Mutating a minibinder against a Spizellomyces MEKHLA domain protein

The target is a MEKHLA domain-containing protein from Spizellomyces, possibly just one domain of it: MWYHTPTTLGNVHRAIVSFHHYFNQTLVPFTARPSKNELLKVADTVYALPFIFLTHTGTPTGGHDPIYNFGNEKALSVFGRTPAELLQFPSRLSAGPDERTRREDFMREVAVKGCVKDYDCIRVKKDGSPLKMWDGYVWNVRDESGEIVGQAAMFKKWQDQ

The starting design is a 72-residue minibinder: SDDEILRRLEARLREFRRAGPDPDDPEFEAFLQAVAEAFQNSDLDREIARRILNQVYRLKFELEDERRRRRQ

The predicted pose of the binder on its target:
């Protein structure tokens, strides 16, 4: 699997631990200090889930265009991208011009609160067509020291527009 | 035996669907872990195990949505 690199497995695990931290809910069962096999189990389960799950680089204060570093199978299918295409794609550019200011305002809110529920957005698929996503969770991804190293999003619902 | 494991998981999922537990209920969380472990078991039919995995996670989020609506 393309995401079975130590860096990506670590990032997915951090996103799952951070989801629990922010929402007081367990999305996928995890161990706080996982073995390699436990990292693989978490990532493979997330990859197979029937909803959109994405992570990207960038912090609320980083100032750089975030780059996606993981998308599960549903996310890749819905956006119409291969893993290689996703890993080269700036998260900012997934928002059309009319949505970029709203995205920036939203990212500032996540920076202050650390997480948001009930998020909705319109994004641009590979073919240029619009995609609505909603019933979303967005949260900061923390490393083992509590430092913010990225963001994650999960959407339970979506529709081509 | 392998068919029996997946059949038991499907039966248990139907029981949880009828019961409508709190989505954070410890028995339901343990069941999610058991389904995830079955999905990772190479001796089991991966397509069927994945279908059960998807169904249990859809149920979890349906229960979360129902809980949220009751609080509104």
């Amino acid at each position: 699997m393309w995401y079975h690199t130590p860096t990506t497995l670590g990032n997915v695990h951090r996103a799952i631990v951070s989801f629990h931290h922010y929402f007081n809910q367990t999305l996928v069962p995890f161990t706080a200090r996982p073995s390699k096999n436990e990292l693989l189990k978490v990532a493979d389960t997330v990859y197979a889930l029937p909803f959109i799950f994405l992570t990207h680089t960038g912090t609320p204060t980083g100032g750089h265009d975030p780059i996606y570093n993981f998308g599960n199978e549903k996310a890749l299918s819905v956006f119409g991208r291969t893993p290689a295409e996703l890993l080269q794609f700036p998260s900012r550019l997934s928002a059309g011009p009319d949505e970029r200011t709203r995205r920036e305002d939203f990212m500032r809110e996540v920076a202050v609160k650390g997480c948001v529920k009930d998020y909705d957005c319109i994004r641009v698929k590979k073919d240029g067509s619009p995609l609505k996503m909603w019933d979303g969770y967005v949260w900061n991804v923390r490393d083992e020291s509590g430092e913010i190293v990225g963001q994650a999003a999960m959407f339970k619902k979506w529709q081509d527009q | 035996s392998d068919d029996e494991i997946l059949r038991r998981l499907e039966a248990r999922l139907r029981e949880f669907r009828r019961a409508g537990p709190d989505p954070d209920d410890p028995e339901f969380e343990a069941f999610l872990q058991a389904v995830a472990e079955a999905f990772q078991n190479s001796d089991l039919d991966r397509e069927i195990a994945r279908r059960i995995l998807n169904q249990v996670y859809r149920l979890k989020f349906e229960l979360e949505d129902e809980r949220r609506r009751r609080r509104q």

The site centers on a nonpolar stretch of the target, Ala48, Leu49, Pro50 and Phe51, together with a loop carrying Leu27 and Pro29. Around it lie charged target residues, including Lys41, Asp44, Glu73, Asp135, Lys156 and Lys157. The binder meets this surface with its second and third helices. All structures and binding outcomes here are computed, and none is an experimental measurement. Each round mutates the best binder design so far, which I call the baseline.

Round 1 puts glutamine in place of Asn54, on helix 3, and the result is a better predicted binder. Asparagine only rests against target Pro50, while glutamine keeps that contact and adds a hydrogen bond to the backbone of target Ala48. The extra methylene probably gives the amide the reach it needs. Elsewhere, binder Phe39 picks up target Asp44, and binder Arg68 loses its salt bridge to target Asp118. Gln54 is carried forward.

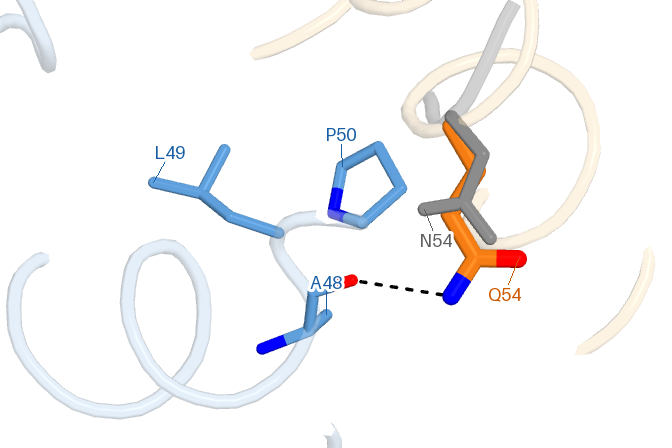
Glutamine in place of Asn54 beside target Ala48, Leu49 and Pro50, with the old side chain gray, the new one orange and target residues blue. The close-ups each come from a single predicted structure, whose polar contacts are dashed; some don't hold up in repeat predictions, and the text doesn't count them.

Round 2 tries glutamate in place of Asp65, farther along helix 3, which is computed to be unfavorable. In the baseline, the aspartate pairs with target Lys157 while sitting near the like charge of target Asp135. Glutamate keeps the salt bridge and avoids that close approach, so the contacts do not explain the loss. Asp65 stays.

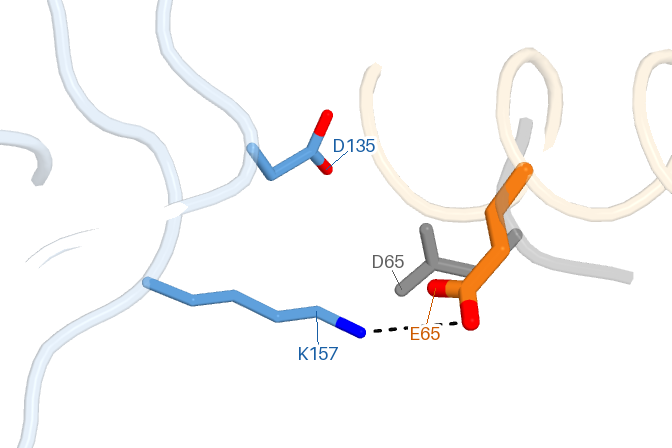
Glutamate in place of Asp65, with target Asp135 and Lys157.

Round 3, with glutamine in place of Phe39 on helix 2, gives a much poorer predicted binder. The ring lies against Asp44, Thr45 and Ala48 on a target helix, whereas glutamine hardly reaches them. Neighboring binder Gln40 also loses a hydrogen bond to target Thr45. A flexible polar chain seems a poor substitute for a broad nonpolar face, and Phe39 is retained.

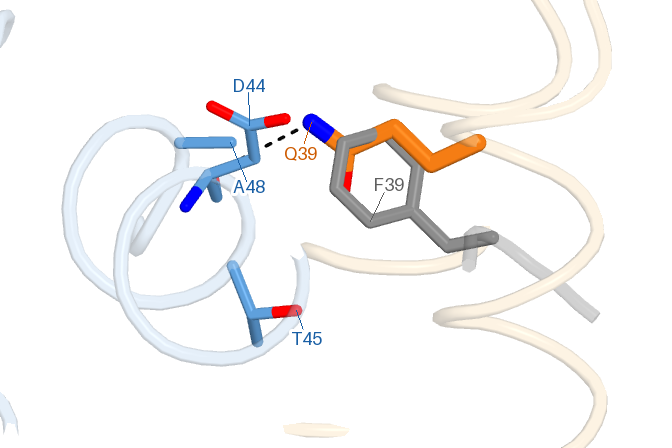
Glutamine in place of Phe39, with target Asp44, Thr45 and Ala48.

Round 4 puts isoleucine in place of both Arg50 and Gln54 on helix 3, and the pair is computed to be strongly unfavorable. The old residues supply a salt bridge to target Glu73 and the hydrogen bond to target Ala48. Isoleucine side chains can make neither, and the variant cannot be placed reliably on the target. The damage cannot be assigned to either mutation alone, and both are dropped.

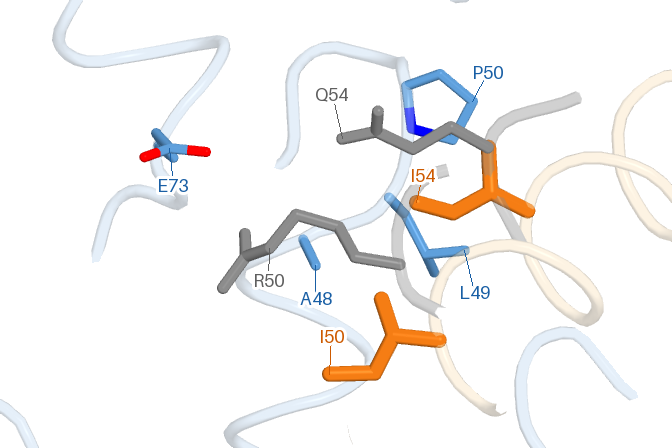
Isoleucine in place of Arg50 and Gln54, with target Ala48, Leu49, Pro50 and Glu73.

Round 5 combines histidine in place of Gln54 with isoleucine in place of Arg68, leaving predicted binding about the same. Histidine reproduces glutamine's contacts with target Ala48 and Pro50, which suggests that a hydrogen bond donor of sufficient reach is what counts here. Near the binder's C terminus, isoleucine gives up the arginine's salt bridge to target Asp135, and a few contacts elsewhere fade without a net cost. The baseline is unchanged.

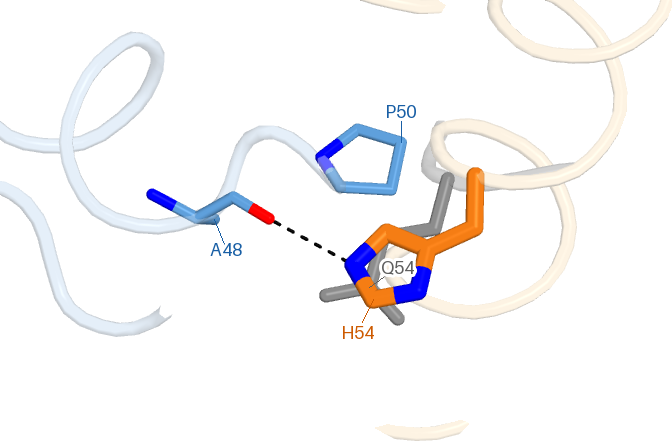
Histidine in place of Gln54, with target Ala48 and Pro50.

Round 6 tests threonine in place of Phe39, and this is a far poorer predicted binder. The short side chain has no lasting contact with the target helix that the ring covers, and the hydrogen bond from binder Gln40 to target Thr45 disappears again. Phe39, which stays, may therefore both provide packing and help hold its neighbor in position.

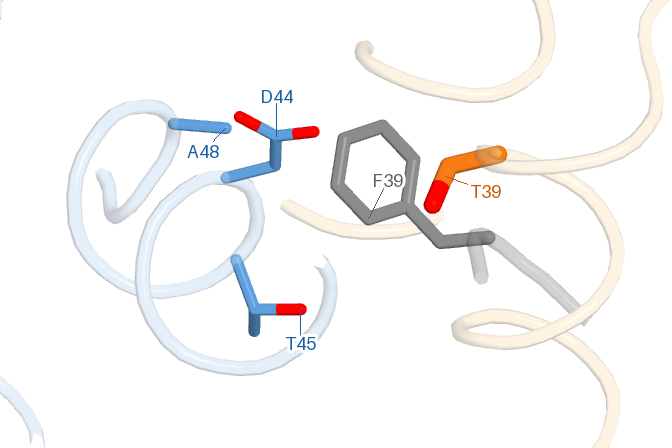
Threonine in place of Phe39, with target Asp44, Thr45 and Ala48.

In round 7, lysine in place of Arg50 is computed to be neutral. Lysine preserves the salt bridge to target Glu73 and also leans on target Ala48, so either cation appears to serve. Contacts shift elsewhere, including loss of the bond between binder Gln40 and target Thr45, so that bond alone is unlikely to explain the Phe39 results. Arg50 remains.

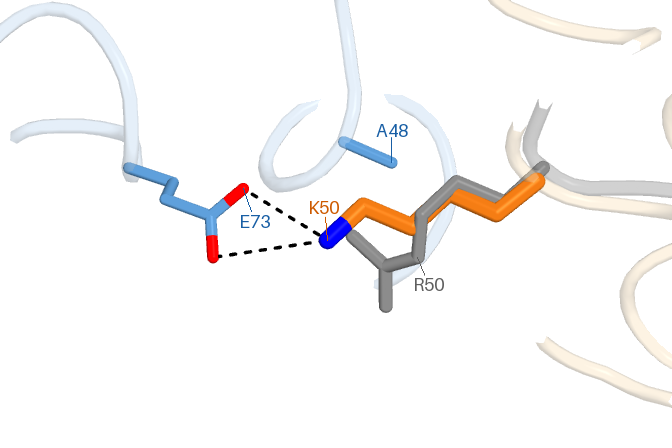
Lysine in place of Arg50, with target Ala48 and Glu73.

Round 8 puts leucine in place of Arg58 on helix 3 and yields a much better predicted binder. Both side chains sit against target Pro50, and the only new contact is between binder Gln33 and target Thr26, so the contacts say little about the size of the gain. One plausible reading is that it helps to remove a long, charged side chain from beside the nonpolar proline ring. Leu58 joins the baseline.

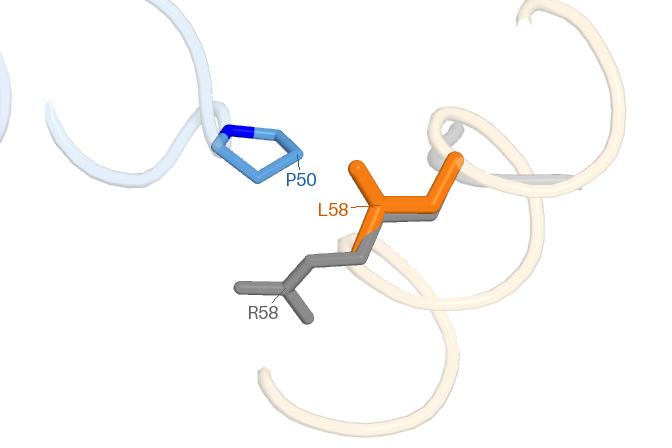
Leucine in place of Arg58, with target Pro50.

Round 9 tries alanine in place of Lys60, also on helix 3, and it is computed to be very unfavorable. Neither residue holds a consistent contact with the target, so the interface offers no explanation. An effect on the binder's own structure or charge is possible. Lys60 is kept.

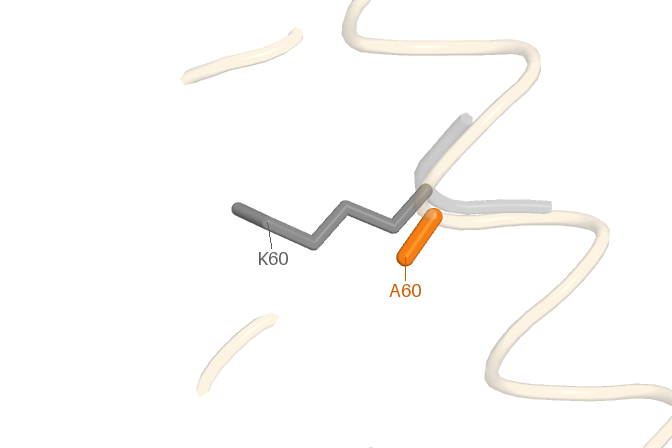
Alanine in place of Lys60, with no target residue near enough to draw.

Round 10, with glutamate in place of Leu53 on helix 3, produces a much poorer predicted binder. Leucine nestles against target Thr45 and Leu49, while the variant has no trustworthy bound arrangement. The likely problem is the cost of stripping water from a carboxylate in a largely nonpolar spot. The baseline keeps Leu53.

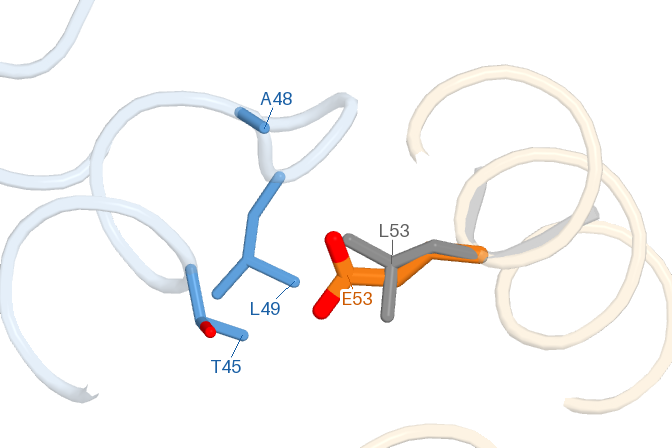
Glutamate in place of Leu53, laid onto the earlier design's pose, with target Thr45, Ala48 and Leu49.

Round 11 pairs phenylalanine in place of Gln33 with alanine in place of Leu58, and predicted binding is essentially level. On helix 2, the ring keeps glutamine's packing against target Thr26 and reaches target Pro29, but gives up a hydrogen bond to the Thr26 backbone. Alanine only grazes target Pro50. This fits the idea that losing arginine matters more than gaining leucine, although the two mutations could be offsetting each other. Neither is adopted.

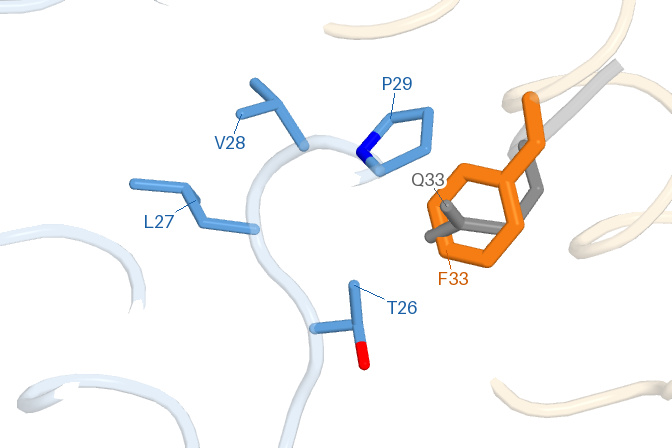
Phenylalanine in place of Gln33, with target Thr26, Leu27, Val28 and Pro29.

Round 12 has valine in place of Ala36 and alanine in place of Lys60, a combination computed to be about neutral. Valine, on helix 2, touches target Pro29 just as alanine does, and binder position 60 still has no stable partner. Since Ala60 alone is costly on this same baseline, valine may be compensating, though the contacts do not show how. Both mutations are left behind.

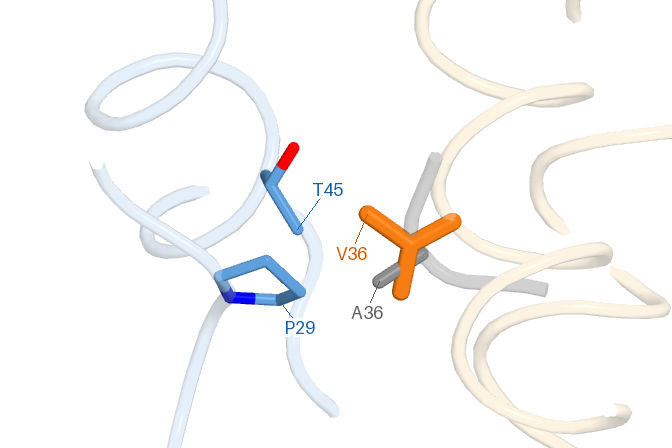
Valine in place of Ala36, with target Pro29 and Thr45.

Round 13 brings tyrosine in place of Glu37 and methionine in place of Phe61, and together they are computed to be favorable. On helix 2, tyrosine only brushes target Pro29, where glutamate packs against it. On helix 3, methionine keeps the ring's contacts with target Phe51 and Lys156. Binder Phe39 also loses touch with target Ala48, so the contacts give no clear reason for the gain. Removing a negative charge or fitting a more flexible side chain could help, but neither mutation is isolated. Both enter the baseline.

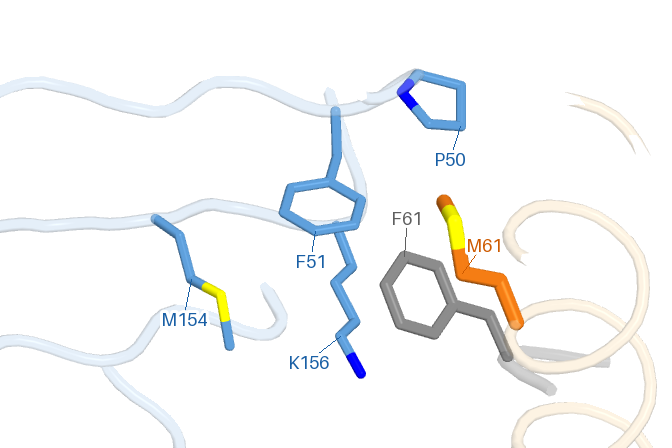
Methionine in place of Phe61, with target Pro50, Phe51, Met154 and Lys156.

Round 14 uses glutamine in place of Arg50 and serine in place of Met61, giving a comparable predicted binder. Glutamine trades the salt bridge with target Glu73 for packing on target Ala48. Serine still touches target Phe51 and exchanges contact with target Lys156 for a hydrogen bond to Lys157. The salt bridge thus looks dispensable, at least in this combination. The baseline stands.

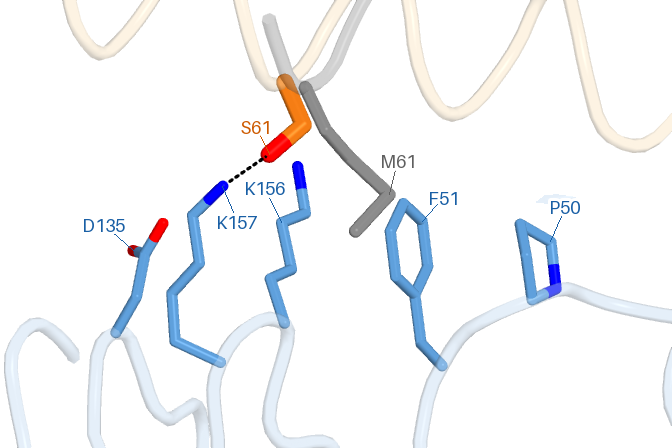
Serine in place of Met61, with target Pro50, Phe51, Asp135, Lys156 and Lys157.

In round 15, serine in place of Leu53 is computed to be strongly unfavorable. Leucine lies against target Thr45 in the baseline, and without it the complex again cannot be modelled with confidence. Serine is uncharged, so lost hydrophobic bulk is a likelier common cause of the two results at this position than charge alone. Leu53 stays.

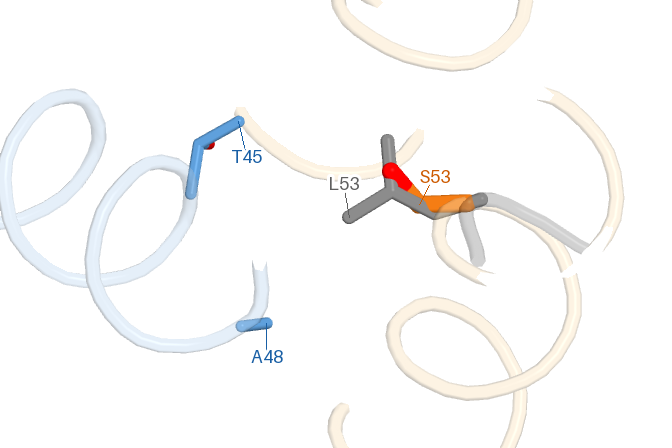
Serine in place of Leu53, with target Thr45 and Ala48.

Round 16 tests phenylalanine in place of Gln33 by itself, with no appreciable change in predicted binding. The ring again covers target Thr26 and Pro29 at the expense of the backbone hydrogen bond. Binder Tyr37 gains contact with Pro29 while binder Gln40 loses it, so the exchanges along this target loop appear to cancel. Gln33 is retained.

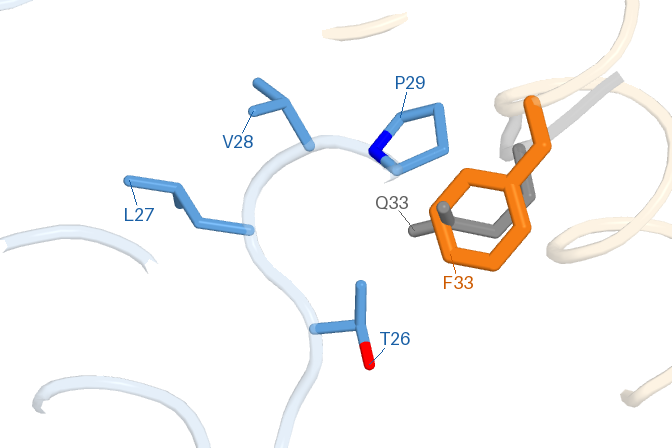
Phenylalanine in place of Gln33, alongside target Thr26, Leu27, Val28 and Pro29.

Round 17 puts isoleucine in place of Leu58 and is computed to be neutral. Both isomers rest on target Pro50 and no other contact changes, suggesting that exact shape matters little here. The baseline keeps leucine.

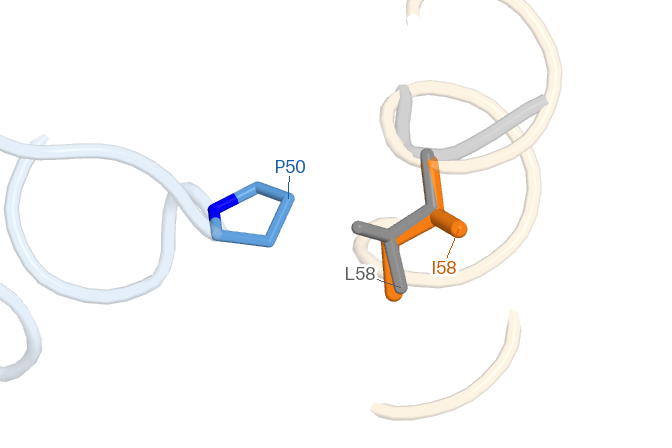
Isoleucine in place of Leu58, with target Pro50.

Round 18, with methionine in place of Arg46 early in helix 3, gives a similar predicted binder. Arginine makes only glancing contact with target Asp44, and methionine finds no regular partner, so there is probably little to lose at this edge of the interface. Arg46 remains.

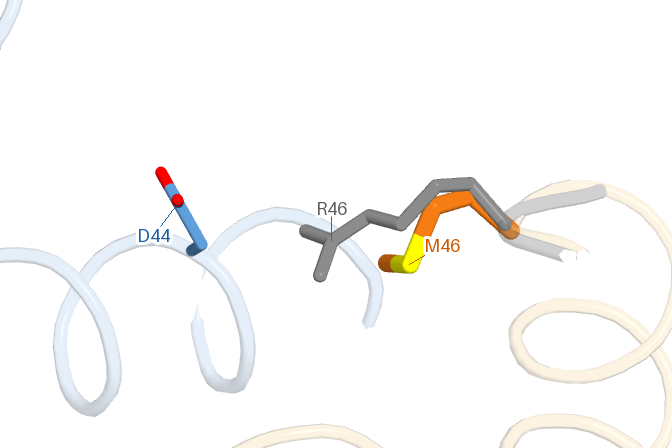
Methionine in place of Arg46, with target Asp44.

Round 19 tries phenylalanine in place of Gln40 on helix 2, and the variant is a far poorer predicted binder. Glutamine hydrogen bonds to target Thr45 and the backbone of target Pro29, while packing against Pro29 and Lys41. The ring can form neither bond and lies instead against target Asn37, Leu40 and Lys41. That packing apparently cannot replace an amide linking the target's loop and helix, so Gln40 stays.

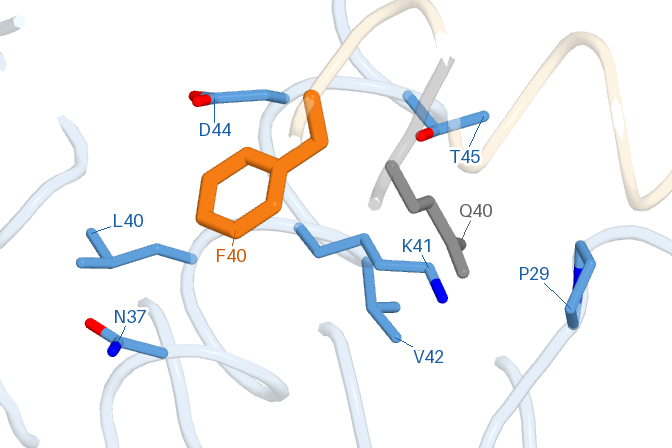
Phenylalanine in place of Gln40, with target residues including Pro29, Asn37, Leu40, Lys41 and Thr45.

The best design overall is the baseline from round 13, a much better predicted binder than the start, with a confidently modelled interface. It carries Tyr37, Gln54, Leu58 and Met61: SDDEILRRLEARLREFRRAGPDPDDPEFEAFLQAVAYAFQNSDLDREIARRILQQVYLLKMELEDERRRRRQ

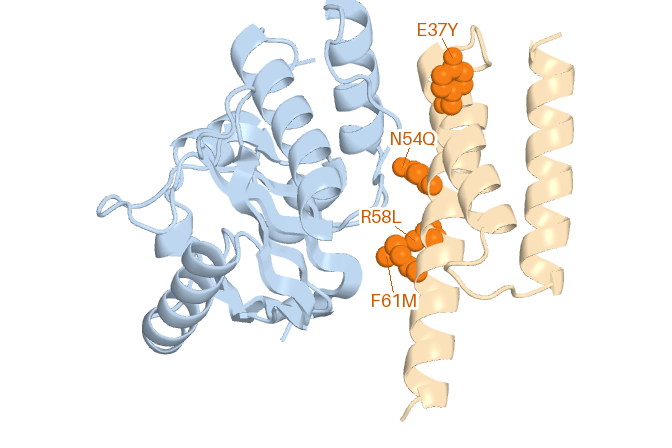
The whole final complex, with the target pale blue, the binder pale orange and the side chains that differ from the start as orange spheres.

For this target, the predictions favor large hydrophobic side chains at binder positions 39 and 53, facing the target helix around Thr45. Beside them, they favor polar groups that reach the target backbone: glutamine at binder position 40 for target Pro29, and glutamine or probably histidine at 54 for target Ala48. Binder position 58 does better with a nonpolar residue than with arginine against target Pro50. Binder Tyr57 bonds to the backbone of target Leu27 and covers Leu49, Pro50 and Phe51, so it looks central, though it is never mutated.

Binder positions 33, 46 and 50 appear more forgiving, and Tyr37 and Met61 are supported only as a pair. The predictions argue against polar replacements for binder Phe39 or Leu53, phenylalanine at 40, and isoleucine at 50 and 54 together. They also disfavor glutamate at 65 and alanine alone at 60, for reasons the contacts do not reveal.